# Fitting a nanobody to a core-binding domain

The nanobody covers a helix, two strands and adjoining loops on its target, a core-binding (CB) domain-containing protein from the Bacteroidota/Chlorobiota group. The helix presents charged and polar side chains, while the strands are largely hydrophobic. Every structure and outcome here comes from prediction, with no measurement of binding.

Target sequence: MNEAYNLLVNEKEKFLHFFKHRFPVFHNSNVFYRDIEYSVRYYLESRNVKLNTNTLIKVTGELIRYFETNTIFVYMSPKTWMINYPEFVTAPPVVETEAGVTK

Starting nanobody: QVQLQESGGGLVQAGGSLRLTCALSERIDSILLLGWFRQPPGKEREFVASLNVDRDSTHYTDSVKGRFTISRDNAENTLYLQMNSLKTEDTAVYYCAARRKDSVSIYGGYDYWGQGTQVTVSS

Predicted starting complex, target first:
């Protein structure tokens, strides 16, 4: 019960990279409840943890609240957050096209 | 049960300023998140600004950055929105919102909302 939540929090960087790999998540982009719940389910399954639907919803909600408390998620509208995670910033699109300039 | 009451709305000319006030029925130290939202005519309610109380951190929607400032006064149990350089696009009903530290909302976000205050920006 609290085991799944604790796993996600203890491994939050790995979870966020799993989420980013599955969905095109970038710093300051929108993230949606359905995509978060999907990522929670399959990340936990990859760690041999399976949750029934009611427990999955509770754990997903607790994780979202954790991210809100830590300013990683900023609530925008029902089932929609903006992710504030600078590690997911993309390279500026113009830099690679400037006469072979390296970053 | 947190009651929120907005005030300070009104009619103002473009380029002008208003300060919205939101009175809370309980101490701010029981609150995790404070926020301002707005509903323009004929549109859905949209995010304006948020404040995480314990971290004293803020976030703003892009269209108001540099013009609006969210702040609070713990002694007065009051949240503010200072709105400068107002534009006609800022015309909306403005709502304050709060989430308690002990909230159990399954989707996150805010549990308590005010009734709204009208801001009208004329050209």

Residues are numbered sequentially along each chain, not by an antibody scheme. Each trial makes substitutions in the parent sequence, the best nanobody so far, and is compared with it.

## Trial 1

Problem: What happens with glycine in place of Leu33 in CDR1 and lysine in place of Arg99 in CDR3?

Solution: The modelled interface deteriorates sharply, leaving no reliable placement for the nanobody. In the parent sequence, Leu33 grazes target Glu68, while Arg99 forms a salt bridge with it and lies against the like-charged target Arg65. Either substitution could be responsible.

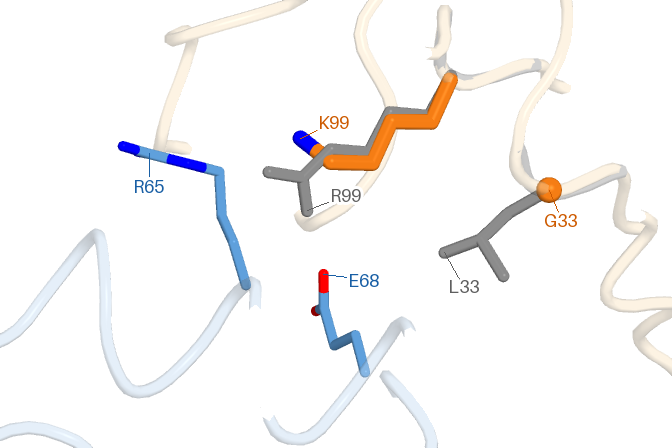
Glycine in place of Leu33 and lysine in place of Arg99, overlaid on the parent pose, with old side chains gray, new ones orange and target Arg65 and Glu68 blue. Throughout, dashed lines are the polar contacts of just the one model drawn; the text goes by what most predictions agree on, which may be fewer bonds.

## Trial 2

Problem: How does the design fare with methionine in place of Leu32 in CDR1 and asparagine in place of Ser50 in CDR2?

Solution: The modelled interface deteriorates greatly, and the docking becomes uncertain. Leu32 rests against target Thr69, and Ser50 brushes target Val74. Both replacements are longer and might fit poorly, but their effects cannot be separated.

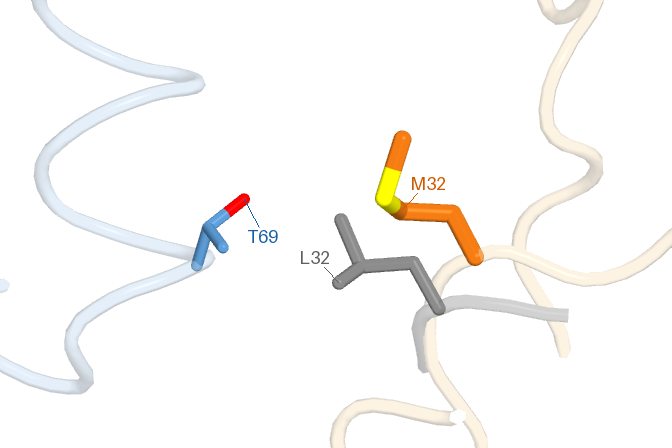
Methionine in place of Leu32, beside target Thr69.

## Trial 3

Problem: What follows from tryptophan in place of Ser103 and leucine in place of Tyr110, both in CDR3?

Solution: The modelled interface suffers a large deterioration, with no dependable pose. Ser103 only skims target Arg65, whereas Tyr110 lies against target Tyr75. Losing that aromatic pairing may hurt, as may the bulk of tryptophan.

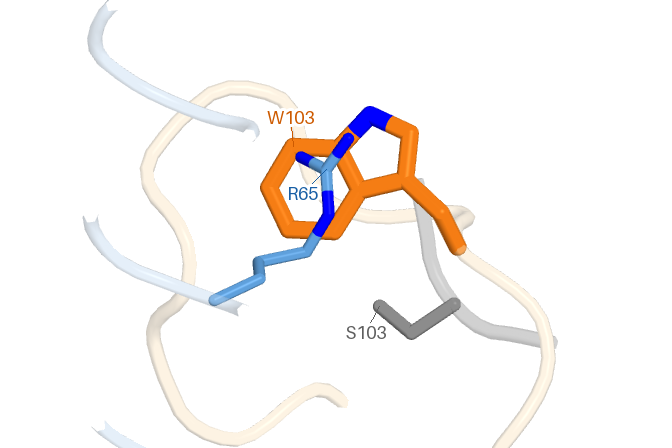
Tryptophan in place of Ser103, overlaid on the parent pose near target Arg65.

## Trial 4

Problem: What does arginine in place of Gly109 do in CDR3?

Solution: On its own, it makes the modelled interface deteriorate severely. The backbone of Gly109 hydrogen-bonds to target Glu68, and the variant has no convincing pose. Arginine could in principle pair with glutamate, but this close backbone approach probably leaves no room for it.

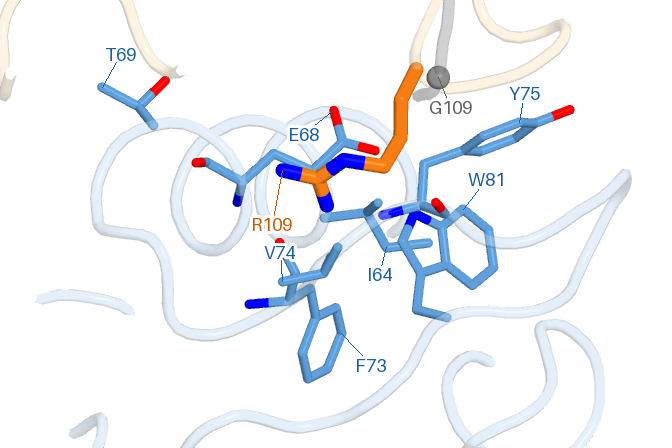
Arginine in place of Gly109, overlaid on the parent pose among target residues including Glu68, Tyr75 and Trp81.

## Trial 5

Problem: What comes of isoleucine in place of Leu32 in CDR1 and leucine in place of Tyr107 in CDR3?

Solution: The modelled interface improves, and both substitutions enter the parent sequence. Ile32 keeps leucine's contact with target Thr69. Tyr107 grazes target Tyr33, Ile64 and Trp81, while the smaller Leu107 brushes only Trp81. These modest differences do not explain the gain.

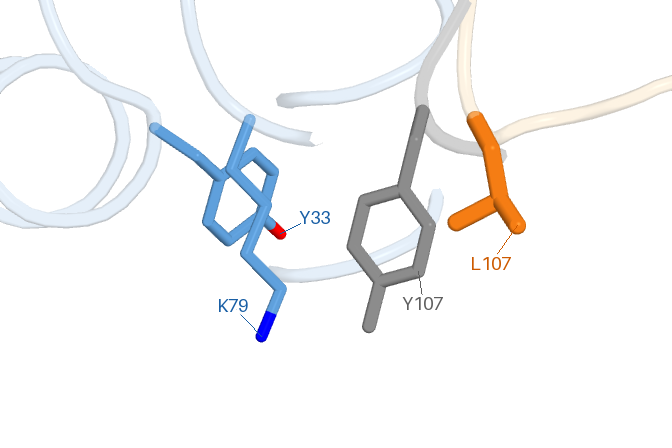
Leucine in place of Tyr107, with target Tyr33 and Lys79.

## Trial 6

Problem: How does CDR3 respond to arginine in place of Ser105?

Solution: The modelled interface is essentially unchanged, so serine stays. Both residues hydrogen-bond to target Arg65 through their backbone, which may be why this side-chain swap matters little.

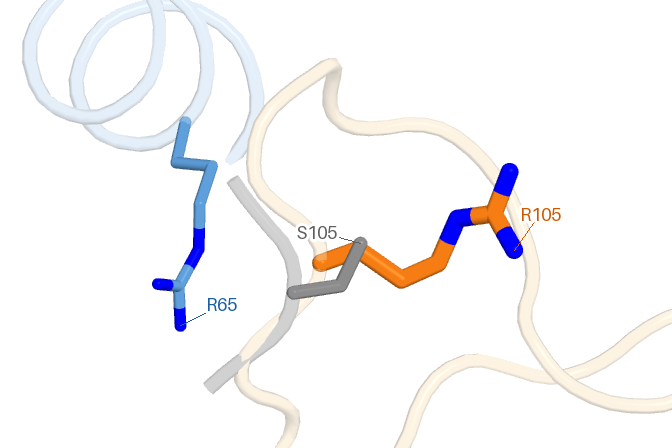
Arginine in place of Ser105, beside target Arg65.

## Trial 7

Problem: What is the effect of lysine in place of Arg55 in CDR2?

Solution: Lysine improves the modelled interface and is carried forward. Arg55 lies against target Asn70 and hydrogen-bonds to it, whereas Lys55 settles against target Thr71. The charge is the same, so a slimmer side chain may simply suit this target loop better.

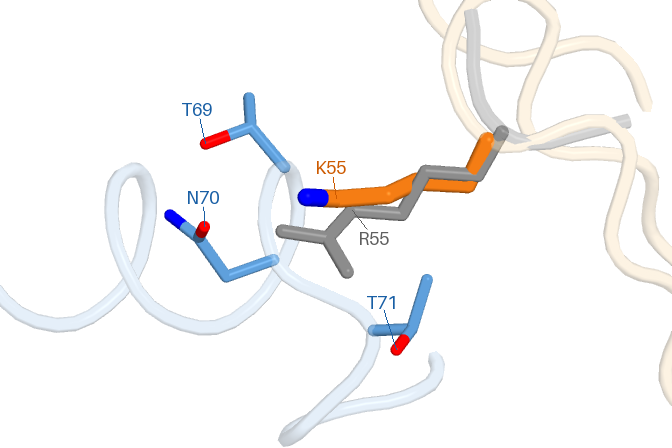
Lysine in place of Arg55, near target Thr69, Asn70 and Thr71.

## Trial 8

Problem: What happens with glutamine in place of Ile32 in CDR1 and tryptophan in place of His59 in CDR2?

Solution: The modelled interface holds about steady, and neither substitution is kept. Gln32 still meets target Thr69. Trp59 preserves histidine's packing against target Val74 and Asn84 but loses its hydrogen bond to the latter. Nanobody Arg99 gains one to target Thr69, perhaps compensating.

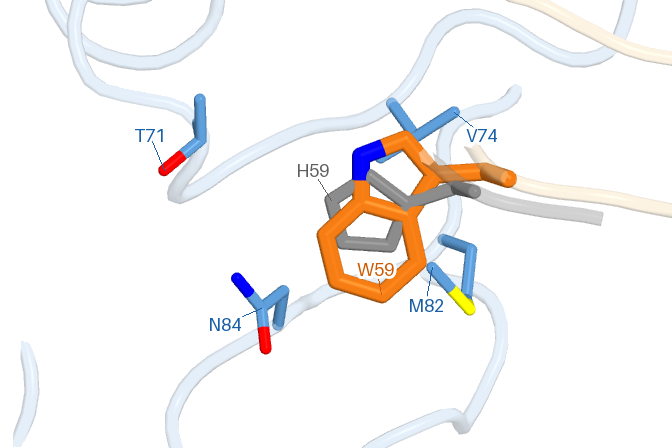
Tryptophan in place of His59, with target Thr71, Val74, Met82 and Asn84.

## Trial 9

Problem: Where do methionine in place of Asn52 in CDR2 and tryptophan in place of Tyr110 in CDR3 lead?

Solution: Together they make the modelled interface deteriorate steeply, and no clear pose emerges. Asn52 hydrogen-bonds to the backbone of target Thr69 and rests against target Thr71. Methionine is unlikely to reproduce that bond, and tryptophan may crowd the spot where Tyr110 meets target Tyr75.

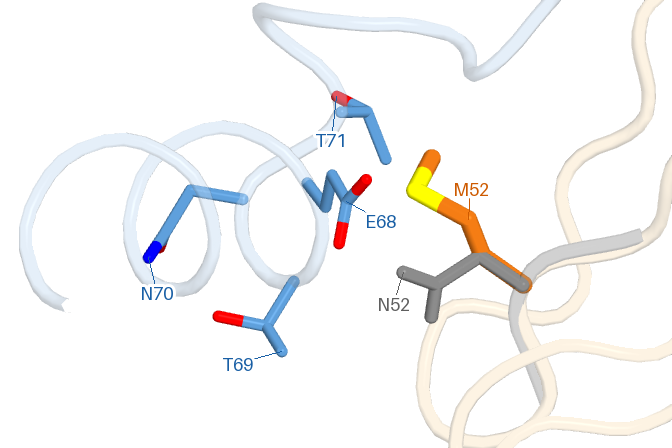
Methionine in place of Asn52, overlaid on the parent pose beside target Glu68 through Thr71.

## Trial 10

Problem: What results from aspartate in place of Ser105 and phenylalanine in place of Gly109, both in CDR3?

Solution: The modelled interface deteriorates heavily, and the nanobody cannot be reliably placed. The backbones of Ser105 and Gly109 hydrogen-bond to target Arg65 and Glu68, respectively. Trials 4 and 6 make phenylalanine the likelier cause, although aspartate is not tested alone.

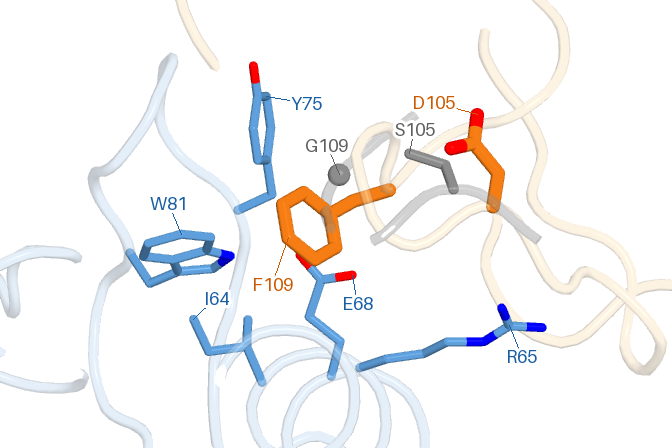
Aspartate in place of Ser105 and phenylalanine in place of Gly109, with target residues including Arg65, Glu68 and Tyr75.

## Trial 11

Problem: How do phenylalanine in place of Ile32 in CDR1 and asparagine in place of His59 in CDR2 fare?

Solution: The modelled interface deteriorates greatly, leaving the pose unresolved. Phenylalanine may be too bulky where Ile32 meets target Thr69. Alternatively, asparagine may cover target Val74 and Asn84 less well than a histidine or tryptophan ring.

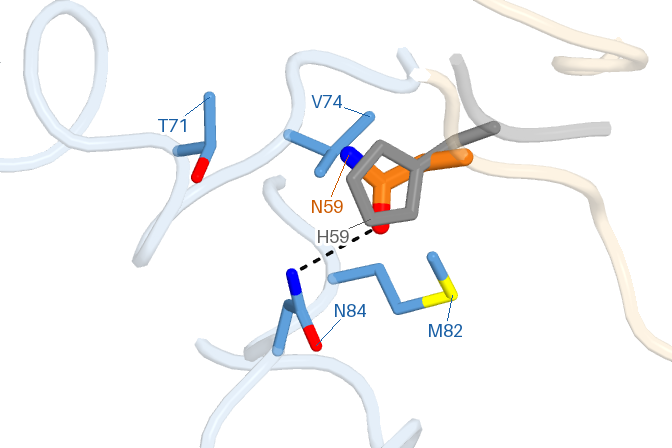
Asparagine in place of His59, with target Thr71, Val74, Met82 and Asn84.

## Trial 12

Problem: What does aspartate in place of Leu33 do in CDR1?

Solution: With aspartate, the modelled interface deteriorates sharply. Both side chains only graze target Glu68, but aspartate brings a negative charge near it, suggesting repulsion. New contacts elsewhere, nanobody Lys55 against target Asn70 and a hydrogen bond from nanobody Arg99 to target Thr69, do not make up the loss.

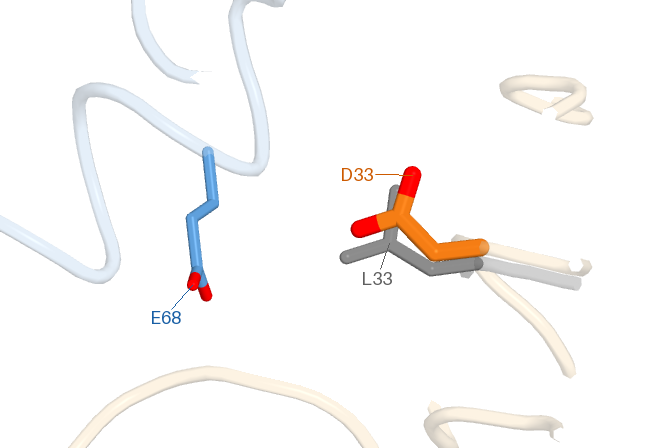
Aspartate in place of Leu33, beside target Glu68.

## Trial 13

Problem: What if CDR3 carries tryptophan in place of Gly109 and phenylalanine in place of Tyr110?

Solution: A severe deterioration of the modelled interface follows, with no trustworthy pose. Phenylalanine retains the ring that Tyr110 sets against target Tyr75, so suspicion falls mainly on tryptophan, which may push the backbone away from its hydrogen bond with target Glu68.

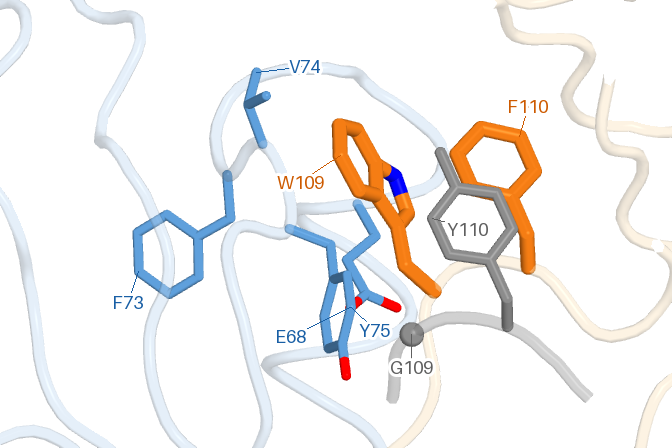
Tryptophan in place of Gly109 and phenylalanine in place of Tyr110, with target Glu68, Phe73, Val74 and Tyr75.

## Trial 14

Problem: What is the effect of glycine in place of Arg100 in CDR3?

Solution: The modelled interface stays much the same, and arginine remains. Neither residue makes lasting contact with the target, which probably explains the tolerance.

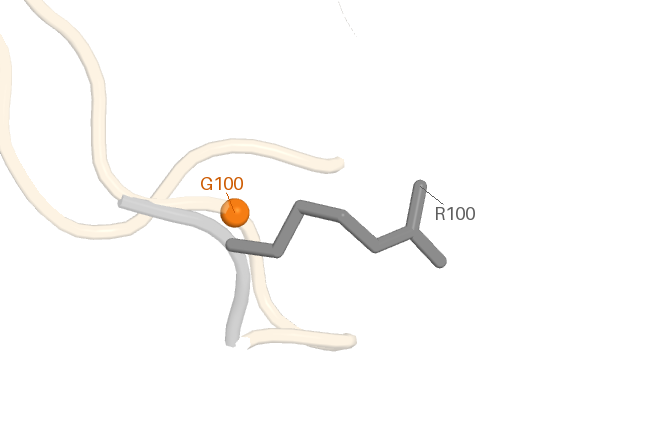
Glycine in place of Arg100, with no target residue near enough to draw.

## Trial 15

Problem: What follows from serine in place of Lys55 in CDR2 and leucine in place of Arg99 in CDR3?

Solution: With this pair the modelled interface improves, and both join the parent sequence. Ser55 only brushes target Thr71, where lysine lies close. Leu99 gives up the salt bridge to target Glu68 but stays against target Arg65 without a like charge.

Elsewhere, nanobody Leu33 now nestles against target Glu68, nanobody Ile106 meets target Gly61, and the backbone of nanobody Gly109 gains a hydrogen bond to target Arg65. Relieving the repulsion plausibly lets CDR3 sit closer, though neither substitution is tested alone.

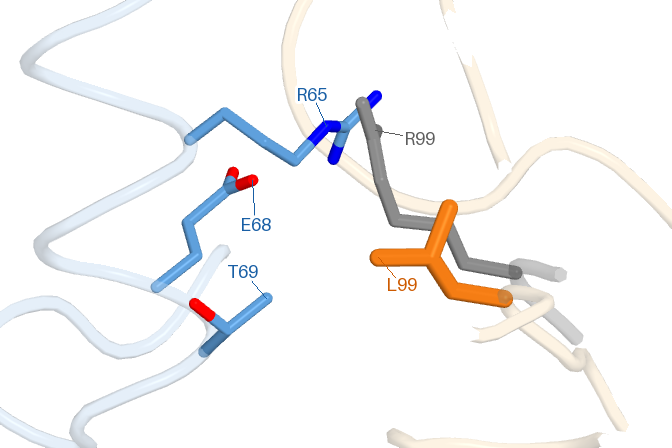
Leucine in place of Arg99, with target Arg65, Glu68 and Thr69.

## Trial 16

Problem: How does CDR3 respond to glutamate in place of Leu99 and tyrosine in place of Gly108?

Solution: The modelled interface deteriorates drastically, and the docking is again uncertain. Leu99 rests against target Arg65, while Gly108 skims target Arg65, Glu68, Tyr75 and Trp81. Tyrosine may overfill that space, and glutamate, though complementary to the target's Arg65, may be repelled by its Glu68.

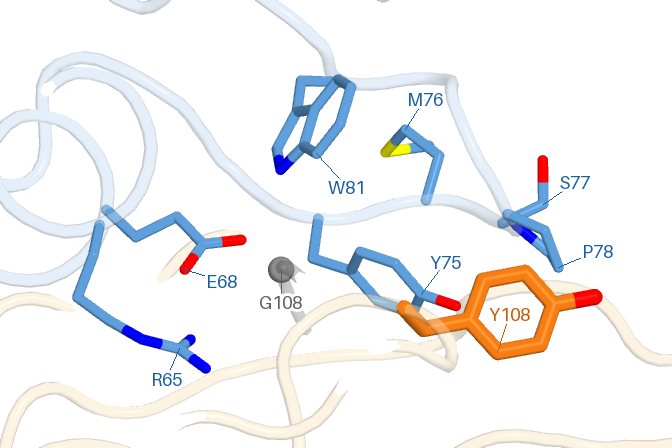
Tyrosine in place of Gly108, overlaid on the parent pose among target residues including Arg65, Glu68, Tyr75 and Trp81.

## What the target wants from a binder

The best design comes from trial 15, and its modelled interface is confidently predicted and greatly improved over the start. It carries isoleucine in place of Leu32, serine in place of Arg55, leucine in place of Arg99 and leucine in place of Tyr107.

Final nanobody: QVQLQESGGGLVQAGGSLRLTCALSERIDSIILLGWFRQPPGKEREFVASLNVDSDSTHYTDSVKGRFTISRDNAENTLYLQMNSLKTEDTAVYYCAALRKDSVSILGGYDYWGQGTQVTVSS

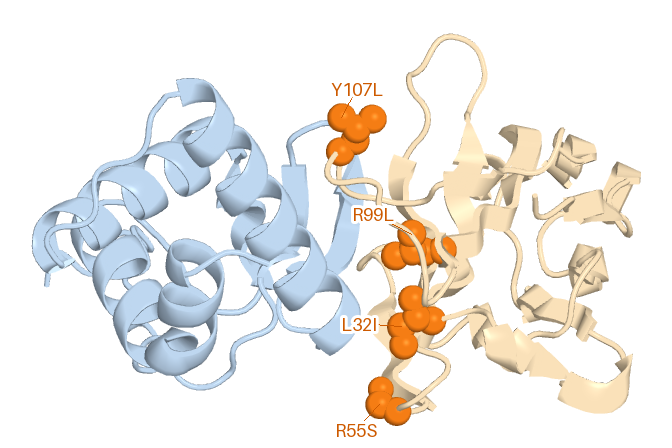
The final complex, with the target pale blue, the nanobody pale orange and side chains that differ from the start as orange spheres.

Along the target helix, the predictions favor hydrophobic side chains and a close-fitting backbone. Nanobody Ile32, Leu33 and Leu99 cover target Thr69, Glu68 and Arg65, respectively, and nanobody Ile106 spans target Lys58, Gly61 and Glu62. The backbones of nanobody Ser105 and Gly109 supply hydrogen bonds, while nanobody Asp111 forms a salt bridge with target Arg65.

Over the strands, the favored design keeps its rings: framework Phe37 and CDR3 Tyr110 against target Tyr75, framework Phe47 against target Val74 and Met76, and CDR2 His59 against target Val74 and Met82. Nanobody Asn52 adds a hydrogen bond to the backbone of target Thr69.

The predictions argue most directly against a large side chain at nanobody position 109 and a negative charge at 33. Bulk at 108 and replacement of Asn52 or Tyr110 also look risky, though only on the evidence of paired substitutions. Positions 55 and 100 appear to leave more freedom.